The target, ESAT-6-like protein from unclassified Sarcina: MKTAGQISMNYREAIQQARDLDTLADKVRSTANDKVEQSMQVLSSGWKGNNASEFLRKYGQLKQQILDSAKELNAIADDIRRTAKIVYDAEMAALRIAQTRKA
The starting binder, an antibody Fv with its heavy (H:) and light (L:) variable domains: VH: QVQLVQSGAEVKKPGASVKVSCKASGYNFTKSEIVWVRQAPGQGLEWMGDLEIEVDIKFYSENFKGRVTMTRDTSTSTVYMELSSLRSEDTAVYYCARPREHTGVLLHWGQGTLVTVSS VL: DIQMTQSPSSLSASVGDRVTITCQASQDINKRLSWYQQKPGKAPKLLIYYTDLLLDGVPSRFSGSGSGQDYTLTISSLQPEDFATYYCLQYNKLPWTFGQGTKLEIK

Co-folded model of the target and the binder:
Amino acid sequence: MKTAGQISMNYREAIQQARDLDTLADKVRSTANDKVEQSMQVLSSGWKGNNASEFLRKYGQLKQQILDSAKELNAIADDIRRTAKIVYDAEMAALRIAQTRKA
Amino acid sequence: QVQLVQSGAEVKKPGASVKVSCKASGYNFTKSEIVWVRQAPGQGLEWMGDLEIEVDIKFYSENFKGRVTMTRDTSTSTVYMELSSLRSEDTAVYYCARPREHTGVLLHWGQGTLVTVSS
Amino acid sequence: DIQMTQSPSSLSASVGDRVTITCQASQDINKRLSWYQQKPGKAPKLLIYYTDLLLDGVPSRFSGSGSGQDYTLTISSLQPEDFATYYCLQYNKLPWTFGQGTKLEIK
């Protein structure tokens, strides 16, 4: 049977996992906003014509797909936080029941 | 906008206790954490502990040997840090901070509360 | 406990200089390191988290790098407002531990 301390540490570990995903999302956004944007600016200054315009349009779509992936990581982190709260409440309730069950 | 407003400076005798408040505004108080950090005069920063507000879970630094107690009042959006059995080396500025991602990523800070312990 | 050794403890530099401050952890901290700037009489201010993620509003002359046990804060062109004490913080494993600080003085 888990102790209250073990239940609390499990909650904290789940919350830290959610925060790791939020940190990864920040890293993904930083890549899109800094490195992909810089590459687009270099290409637009040195390459011209219809083929260049097509590549820049597709490159912008790639940037948006990367940003959408970051948003999905944030959503998964939110689901983990919600689930951690549900599990915490359930395990603490079970612990209270076990502790009051005597005589 | 996020604000953390701490109670005012205190002067205490050795052996007494001090309770510092930190009133939060500008965000969802119950869905967040508060971290306490102190700084002795001319010294560096020291983590004291943190409080997970919604579930009332506390993590304390062992360096204080059970002398720290953290509580919250959700009706006033206020957290408290109480340090008991004060010693002269507890003279410091005490900060509350709200983390962003991990509890070690301290984005928002209170203004600090000077606690002076003298005979 | 993870010990953080910050160096140098103080340094003097001129406006425009490139300044480097290092933190060494006693074990791998998996890039879970944040950097803070503190001016006299003020609370610390977060600059960088997760080794190299710059907080919005922090000037781009600040950058972070590192991995494993060795981490670096760089100011590429020192400005007069950068006079302060700088701290690193590891948040990989409880207890969270700060470096001792680096006092940056502008000549």
């Amino acid at each position: 049977m888990k102790t209250a301390g073990q239940i609390s540490m499990n909650y904290r570990e789940a919350i830290q996992q959610a925060r790791d995903l939020d940190t990864l999302a920040d890293k993904v956004r930083s890549t899109a906003n800094d490195k992909v944007e810089q590459s687009m600016q270099v290409l637009s200054s040195g390459w011209k014509g219809n083929n260049a315009s097509e590549f820049l349009r597709k490159y912008g779509q790639l940037k948006q797909q990367i940003l959408d992936s970051a948003k999905e990581l944030n959503a998964i982190a939110d689901d983990i936080r919600r689930t951690a709260k549900i599990v915490y409440d359930a395990e603490m309730a079970a612990l209270r029941i076990a502790q009051t069950r005597k005589a | 906008q996020v604000q953390l407003v701490q109670s005012g400076a205190e002067v205490k005798k050795p052996g007494a206790s001090v309770k510092v408040s930190c009133k939060a505004s500008g965000y969802n108080f119950t869905k967040s954490e508060i971290v306490w950090v102190r700084q002795a005069p001319g010294q560096g920063l020291e983590w004291m502990g943190d409080l997970e507000i919604e579930v009332d879970i506390k993590f304390y630094s062992e360096n204080f040997k059970g002398r720290v107690t953290m509580t919250r009042d959700t009706s006033t959006s206020t957290v408290y840090m109480e340090l008991s059995s004060l010693r002269s080396e507890d003279t410091a500025v005490y900060y509350c901070a709200r983390p962003r991602e991990h509890t070690g990523v301290l984005l928002h800070w209170g203004q600090g509360t000077l606690v002076t312990v003298s005979s | 406990d993870i010990q953080m050794t910050q160096s140098p403890s103080s340094l003097s530099a001129s406006v425009g200089d490139r300044v480097t401050i290092t933190c060494q952890a006693s074990q791998d901290i998996n890039k879970r390191l944040s950097w803070y700037q503190q001016k006299p009489g003020k609370a610390p201010k977060l600059l960088i988290y997760y080794t190299d993620l710059l907080l919005d509003g922090v000037p781009s002359r600040f950058s972070g790098s590192g991995s494993g046990q060795d981490y670096t804060l760089t100011i590429s062109s020192l400005q007069p407002e950068d006079f302060a004490t700088y701290y690193c913080l590891q948040y990989n494993k409880l207890p969270w531990t700060f470096g001792q600080g680096t006092k940056l003085e502008i000549k």

The target presents a helical surface of mixed character. Arg12, Arg19, Lys27, Arg81 and Lys85 carry positive charge; Asp20, Asp22, Asp26 and Asp89 carry negative charge; Ser8, Met9, Tyr11 and Tyr88 form a less charged patch. Binder residues carry a chain prefix, target residues have none, and numbering runs sequentially along each chain.

At the start, H:Glu33 and H:Asp50 form salt bridges with Arg19 and Arg12. H:Val55, H:Ile57 and H:Phe59 cover the Tyr11 side, while the light chain reaches Asp20, Thr23, Asp26 and Lys27. Every structure and every binding outcome here is computed, not measured.

Each candidate is made from the incumbent, the best design so far.

Problem: H:Thr103, in CDR-H3, hydrogen-bonds to Arg12. The mutation is H:p.Thr103Pro. Is this variant a stronger binder?

Solution: Yes, it is predicted to be stronger, and it becomes the incumbent. H:Pro103 packs against Arg19 instead, and L:Tyr49 now packs on Asp26. The contacts show one interaction traded for others, not a clear cause.

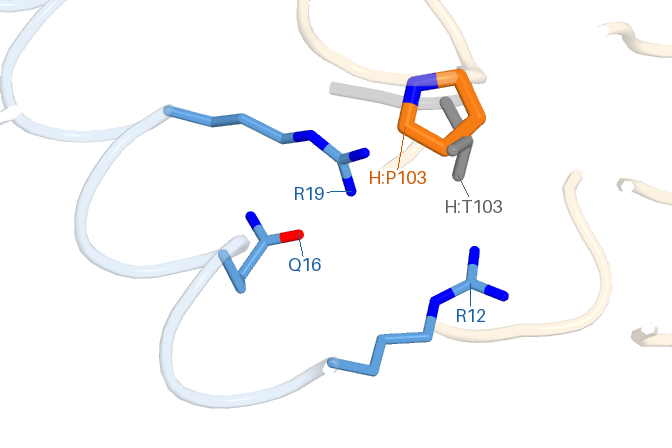
H:p.Thr103Pro beside Arg12, Gln16 and Arg19, with the old side chain gray, the new one orange and the target's residues blue. Only one of the repeated predictions is pictured each time, with dashes for its possible hydrogen bonds; a bond that most other predictions lack is treated as absent in the text.

Problem: Three CDR-H3 mutations come together: H:p.Pro99Glu/p.Glu101Lys/p.His102Lys. H:Pro99 has no steady target contact, H:Glu101 bonds to Arg19 through its backbone and lies near Asp22, and H:His102 hydrogen-bonds to Gln16. Can you please tell me, is this candidate better, worse, or the same as the incumbent?

Solution: Worse, by prediction, so the incumbent stays. H:Glu99 gains a salt bridge with Arg19, H:Lys101 one with Asp78, and H:Lys102 one with Asp26, but H:Arg100 loses its own with Asp26. H:Lys101 also sits near Arg81, and that like charge may offset some of the gains.

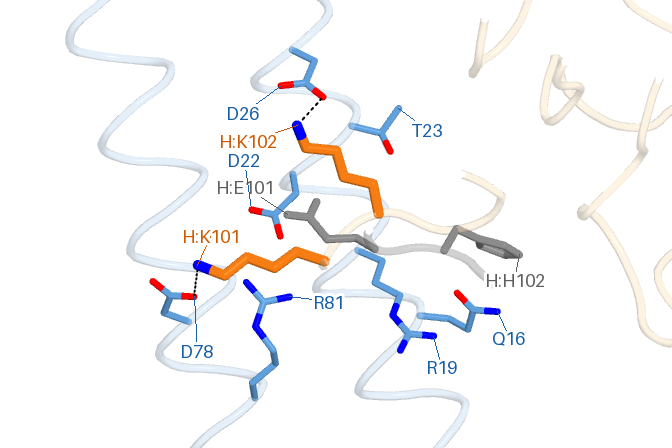
H:p.Glu101Lys/p.His102Lys, with target residues including Arg19, Asp22, Asp26, Asp78 and Arg81.

Problem: H:p.His102Lys now pairs with L:p.Arg32Tyr, in CDR-L1. H:His102 touches Gln16 and Arg19; L:Arg32 forms a salt bridge with Asp20. Would this variant outcompete the incumbent for the target?

Solution: No, plausibly it would lose, and by a large predicted margin. The incumbent stays. The model finds no reliable placement for the variant, so there are no new contacts to explain the loss. Giving up L:Arg32's charge opposite Asp20 may contribute.

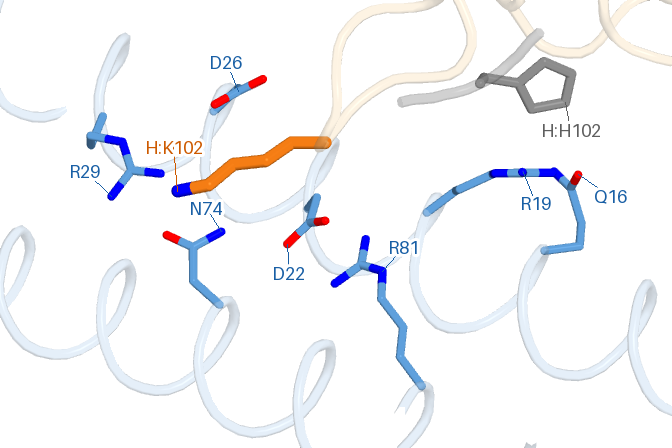
H:p.His102Lys, the variant laid onto the earlier design's pose, near Gln16, Arg19, Asp22 and Asp26.

Problem: L:Leu94, in CDR-L3, makes no steady contact with the target. The mutation is L:p.Leu94Gly. Is this variant a stronger binder?

Solution: No, it is predicted to bind about as well, and the incumbent stays. L:Gly94 makes no steady contact either, so little at the interface seems to change.

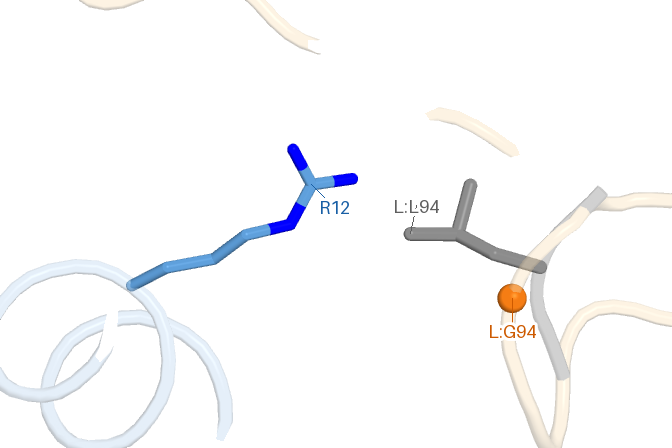
L:p.Leu94Gly, with the target's Arg12.

Problem: Two CDR-H3 mutations arrive together: H:p.Arg100Asp/p.Pro103Thr. H:Arg100 holds a salt bridge with Asp26, and H:Pro103 packs on Arg19. Is this candidate better, worse, or the same as the incumbent?

Solution: Better, by prediction, and it becomes the incumbent, with threonine back at 103. H:Asp100 only grazes Arg19, and H:Thr103 touches its neighbors lightly. Elsewhere, H:His102 now hydrogen-bonds to Asp22, and H:Glu52 moves its salt bridge from Arg19 to Arg12. These contacts don't plainly account for the gain, and neither mutation can be credited alone.

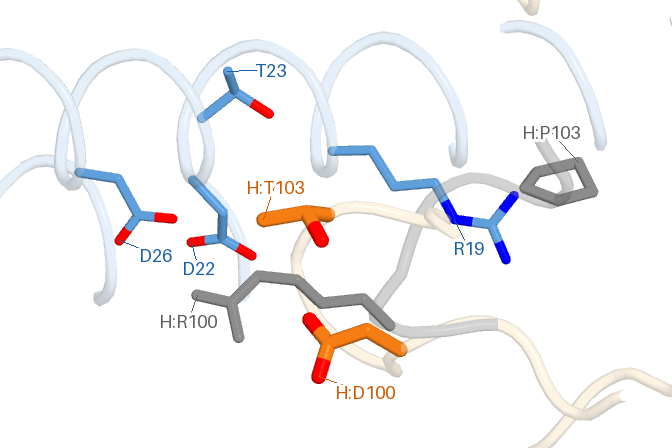
H:p.Arg100Asp/p.Pro103Thr, the old binder laid onto the new pose, near Arg19, Asp22, Thr23 and Asp26.

Problem: The candidate is H:p.Ile57Gln/p.Thr103His with L:p.Tyr49His. H:Ile57, in CDR-H2, packs on Ser8, Tyr11 and Tyr88; H:Thr103 makes only light contacts; L:Tyr49, a framework residue, hydrogen-bonds to Asp26. Would it outcompete the incumbent?

Solution: Plausibly not; it is predicted to be weaker, and the incumbent stays. H:Gln57 keeps Ser8 but loses both tyrosines. H:His103 gains a hydrogen bond to Asp26, while L:His49 hardly reaches that residue. Polar glutamine probably suits the tyrosine patch less well than isoleucine, though the three changes are not separated.

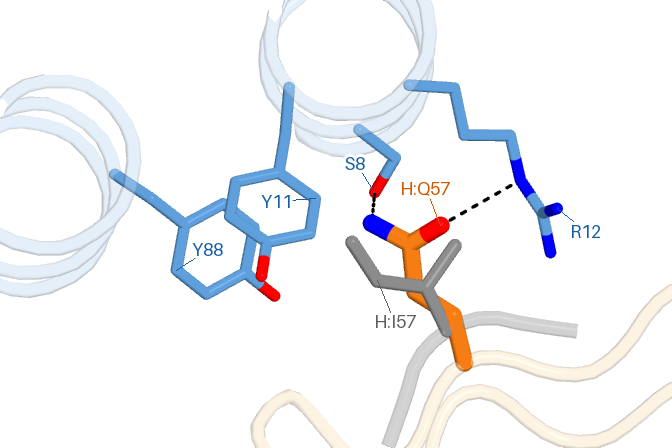
H:p.Ile57Gln, with Ser8, Tyr11, Arg12 and Tyr88.

Problem: H:p.Val55Phe/p.His102Lys is combined with L:p.Arg32Tyr. H:Val55, in CDR-H2, packs on Tyr11, Lys85 and Tyr88; H:His102 hydrogen-bonds to Asp22; L:Arg32 forms a salt bridge with Asp20. Is this variant a stronger binder?

Solution: Yes, it is predicted to be stronger, and it becomes the incumbent. H:Phe55 keeps all three partners and adds Asp89, H:Lys102 packs on Asp22, and L:Tyr32 hydrogen-bonds to Asp20. The larger aromatic ring at 55 may help beside two tyrosines, but the group shares the credit. The pair at H:102 and L:32 failed earlier in a different background.

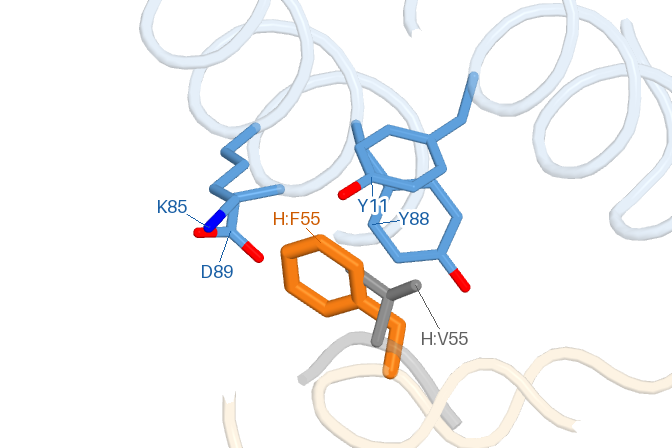
H:p.Val55Phe, with Tyr11, Lys85, Tyr88 and Asp89.

Problem: H:Pro99, in CDR-H3, now lightly touches Arg19. The mutation is H:p.Pro99Glu, on its own. Is it better, worse, or the same as the incumbent?

Solution: The same, or nearly so, by prediction; the incumbent stays. H:Glu99 forms a salt bridge with Arg19, but H:Phe59 loses Met9 and L:Leu94 loses Arg12. Those losses may cancel the gain.

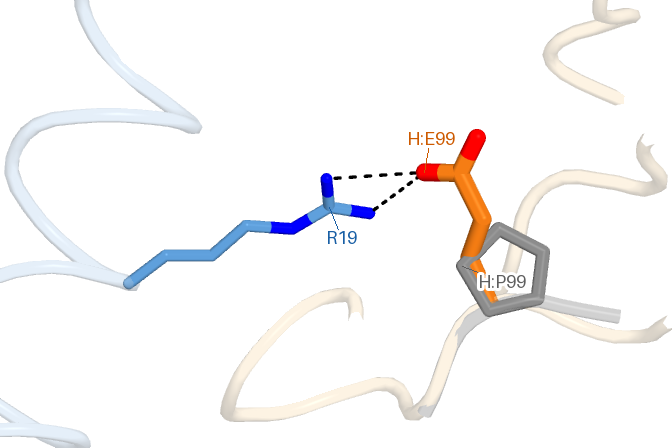
H:p.Pro99Glu, with the target's Arg19.

Problem: L:Tyr32, in CDR-L1, hydrogen-bonds to Asp20. The mutation is L:p.Tyr32Asn. Would this variant outcompete the incumbent?

Solution: Plausibly not; the two look evenly matched in the predictions, and the incumbent stays. The smaller L:Asn32 only brushes Asp20, while H:Phe59 gains packing on Ser8 and L:Tyr50 on Lys27. These additions may make up for the lost hydrogen bond.

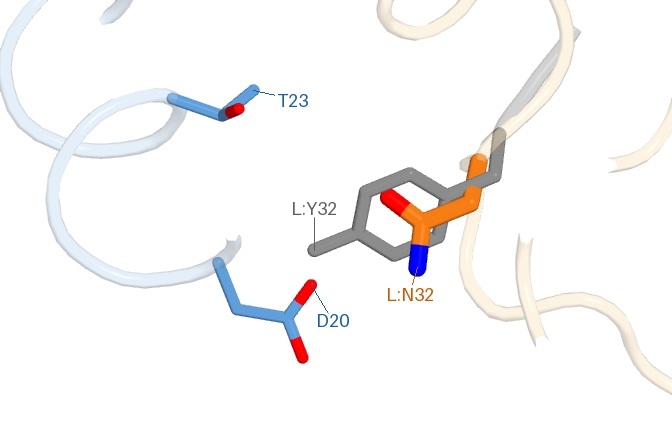
L:p.Tyr32Asn, with Asp20 and Thr23.

Problem: H:Glu101, in CDR-H3, has only slight contact with Arg81. The mutation is H:p.Glu101Lys. Is this variant a stronger binder?

Solution: No, it is predicted to bind about as well, and the incumbent stays. H:Lys101 grazes Arg19 and Arg81, and L:Tyr50 gains packing on Lys27. With such light contact, even a reversed charge seems to matter little.

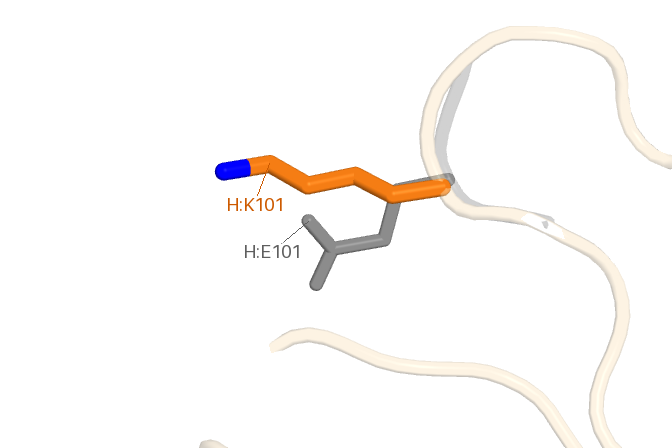
H:p.Glu101Lys, with no target residue close enough to be drawn.

Problem: L:Leu33, in CDR-L1, makes no steady target contact. The mutation is L:p.Leu33Val. Is it better, worse, or the same as the incumbent?

Solution: About the same, by prediction, and the incumbent stays. L:Val33 doesn't touch the target steadily either, though H:Phe55 loses its packing on Asp89. Swapping one aliphatic side chain for a slightly smaller one is a mild change.

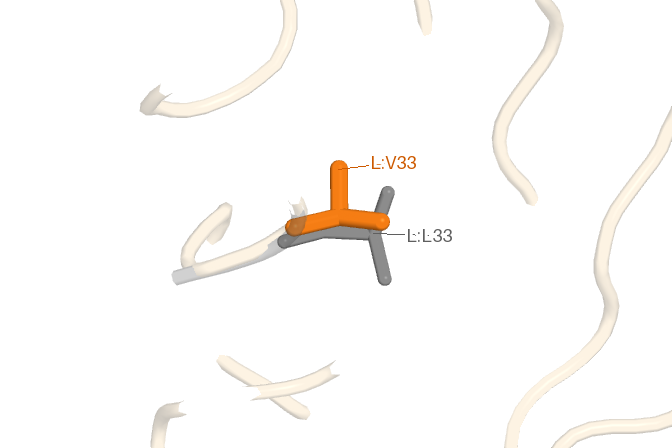
L:p.Leu33Val, with no target residue close enough to be drawn.

Problem: L:Leu53, in CDR-L2, packs on Asp26 and Lys27. The mutation is L:p.Leu53Glu. Would this variant outcompete the incumbent?

Solution: No, plausibly it would lose; it is predicted to be weaker, and the incumbent stays. L:Glu53 gains a salt bridge with Lys27 and a hydrogen bond to Ser30, yet gives up its packing on Asp26. Placing a negative charge in the neighborhood of Asp26 may cost more than the new bonds return.

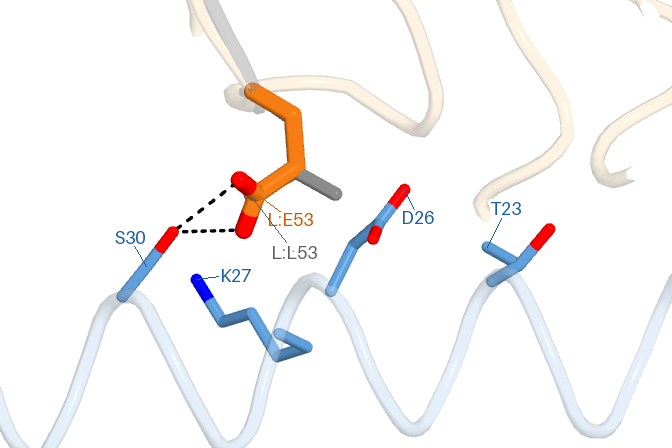
L:p.Leu53Glu, with Thr23, Asp26, Lys27 and Ser30.

Problem: Three mutations come together: H:p.Ile57Leu with L:p.Tyr50Phe/p.Leu94Phe. H:Ile57 packs on Ser8, Tyr11 and Tyr88, L:Tyr50 (CDR-L2) on Thr23, and L:Leu94 on Arg12. Is this variant a stronger binder?

Solution: No, it is predicted to bind about as well, and the incumbent stays. All three new residues pack on the same partners as before. Each swap keeps a largely hydrophobic side chain, which probably explains the small effect.

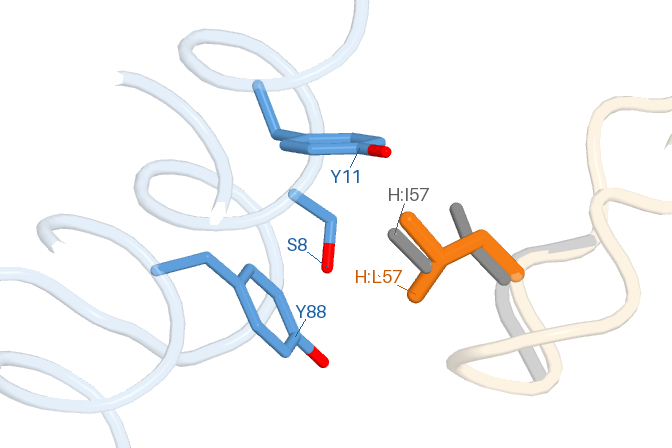
H:p.Ile57Leu, with Ser8, Tyr11 and Tyr88.

Problem: The CDR-H3 pair is H:p.Thr103Pro/p.Val105Ser. H:Thr103 lightly touches Arg19, Thr23 and Asp26; H:Val105 has no steady target contact. Is it better, worse, or the same as the incumbent?

Solution: Far worse, by prediction, and the incumbent stays. The model no longer places the variant reliably, so contacts can't explain the loss or divide it between the two mutations.

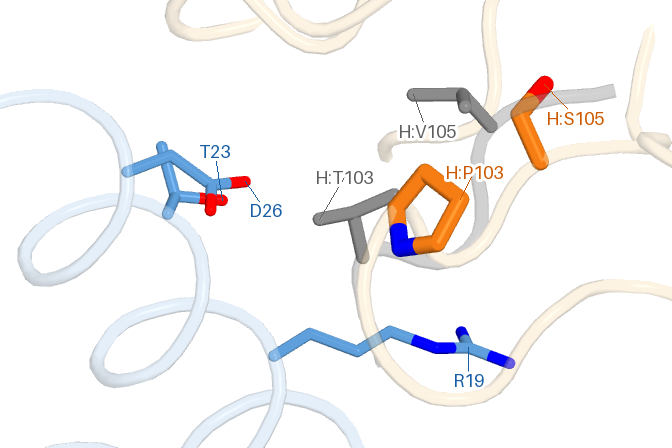
H:p.Thr103Pro/p.Val105Ser, with Arg19, Thr23 and Asp26.

Problem: H:p.Asp100Gly joins H:p.Thr103Pro. H:Asp100 grazes Arg19, and H:Thr103 makes the same light contacts as before. Would this variant outcompete the incumbent?

Solution: No, plausibly it would lose, by a large predicted margin. The incumbent stays. H:Gly100 has no steady contact, H:Pro103 only brushes Thr23 and Asp26, and L:Leu53 loses Asp26, though L:Tyr32 now packs on Asp20. These modest shifts don't explain so large a drop.

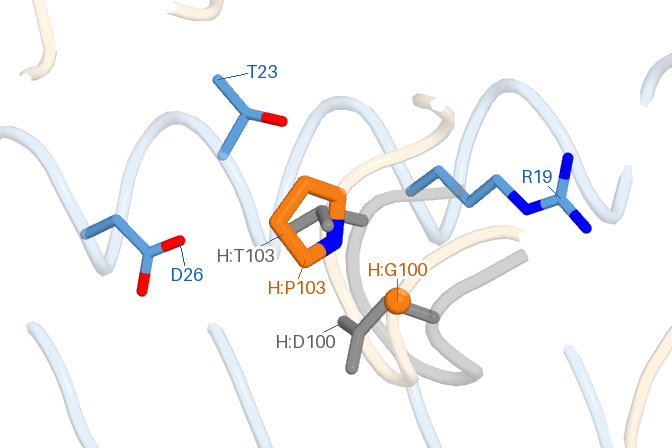
H:p.Asp100Gly/p.Thr103Pro, with Arg19, Thr23 and Asp26.

Problem: The candidate is H:p.Glu101Lys/p.Thr103Pro. H:Glu101 barely meets Arg81, and H:Thr103 lightly touches Arg19, Thr23 and Asp26. Is this variant a stronger binder?

Solution: No, it is predicted to be a far weaker binder, and the incumbent stays. H:Pro103 packs on Arg19 and H:Lys102 gains a salt bridge with Asp26, but H:Lys101 now sits near the like-charged Arg81. Since H:p.Glu101Lys alone is neutral in this background, suspicion falls on H:Pro103 or on the combination.

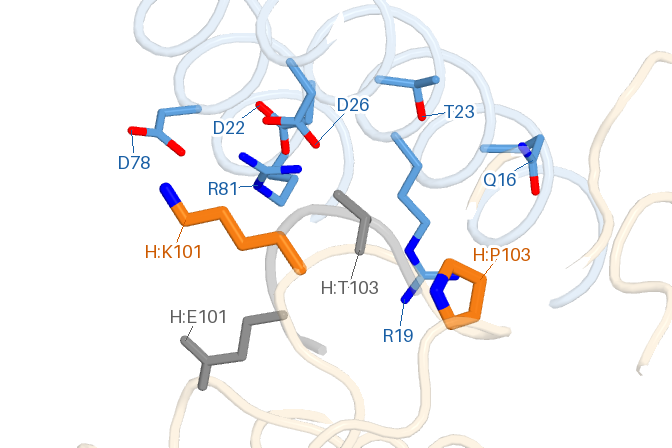
H:p.Glu101Lys/p.Thr103Pro, with target residues including Arg19, Asp22, Asp26, Asp78 and Arg81.

The overall best is the candidate with H:Phe55, H:Lys102 and L:Tyr32, which also keeps H:Asp100 and H:Thr103. It is predicted to bind far better than the start, with moderate confidence in its interface.

The final design: VH: QVQLVQSGAEVKKPGASVKVSCKASGYNFTKSEIVWVRQAPGQGLEWMGDLEIEFDIKFYSENFKGRVTMTRDTSTSTVYMELSSLRSEDTAVYYCARPDEKTGVLLHWGQGTLVTVSS VL: DIQMTQSPSSLSASVGDRVTITCQASQDINKYLSWYQQKPGKAPKLLIYYTDLLLDGVPSRFSGSGSGQDYTLTISSLQPEDFATYYCLQYNKLPWTFGQGTKLEIK

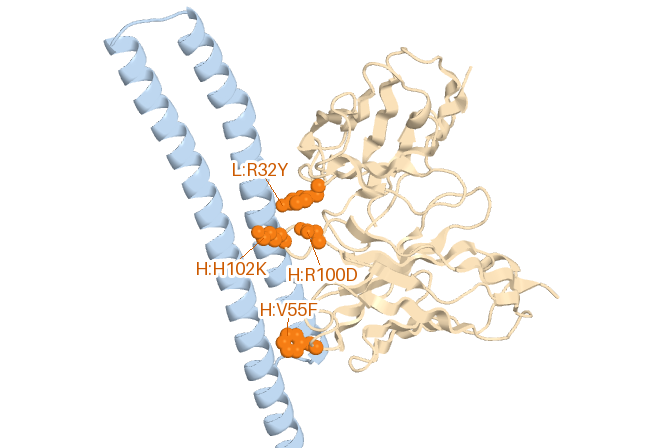
The whole final complex, target pale blue and binder pale orange, with the side chains that differ from the start as orange spheres.

What does this target want from a binder? The predictions favor acidic side chains facing its basic residues: H:Glu33 and H:Asp50 toward Arg12 and Arg19, H:Glu54 toward Lys85, and L:Asp52 toward Lys27. None of these four was varied, so their importance is inferred from contacts alone. Around Tyr11 and Tyr88, they favor hydrophobic side chains: phenylalanine at H:55, though it arrived with other changes, and isoleucine or leucine at H:57, where glutamine appeared only in a weaker group. L:53 favors leucine over glutamate, the one clear single-mutation loss.

Near Asp20 and Asp22, L:Tyr32 and H:Lys102 serve in the final design, but the same pair fared badly in an earlier background, and asparagine does about as well at L:32. H:99, H:101 and L:33 tolerate the single changes tried in the final background, so they offer little leverage. Proline at H:103 is best avoided there: it helped at the start, but every later candidate carrying it fell far behind, always alongside a second mutation. The broader lesson is that a new salt bridge doesn't guarantee a predicted gain, and that a CDR-H3 mutation should be judged again whenever its neighbors change.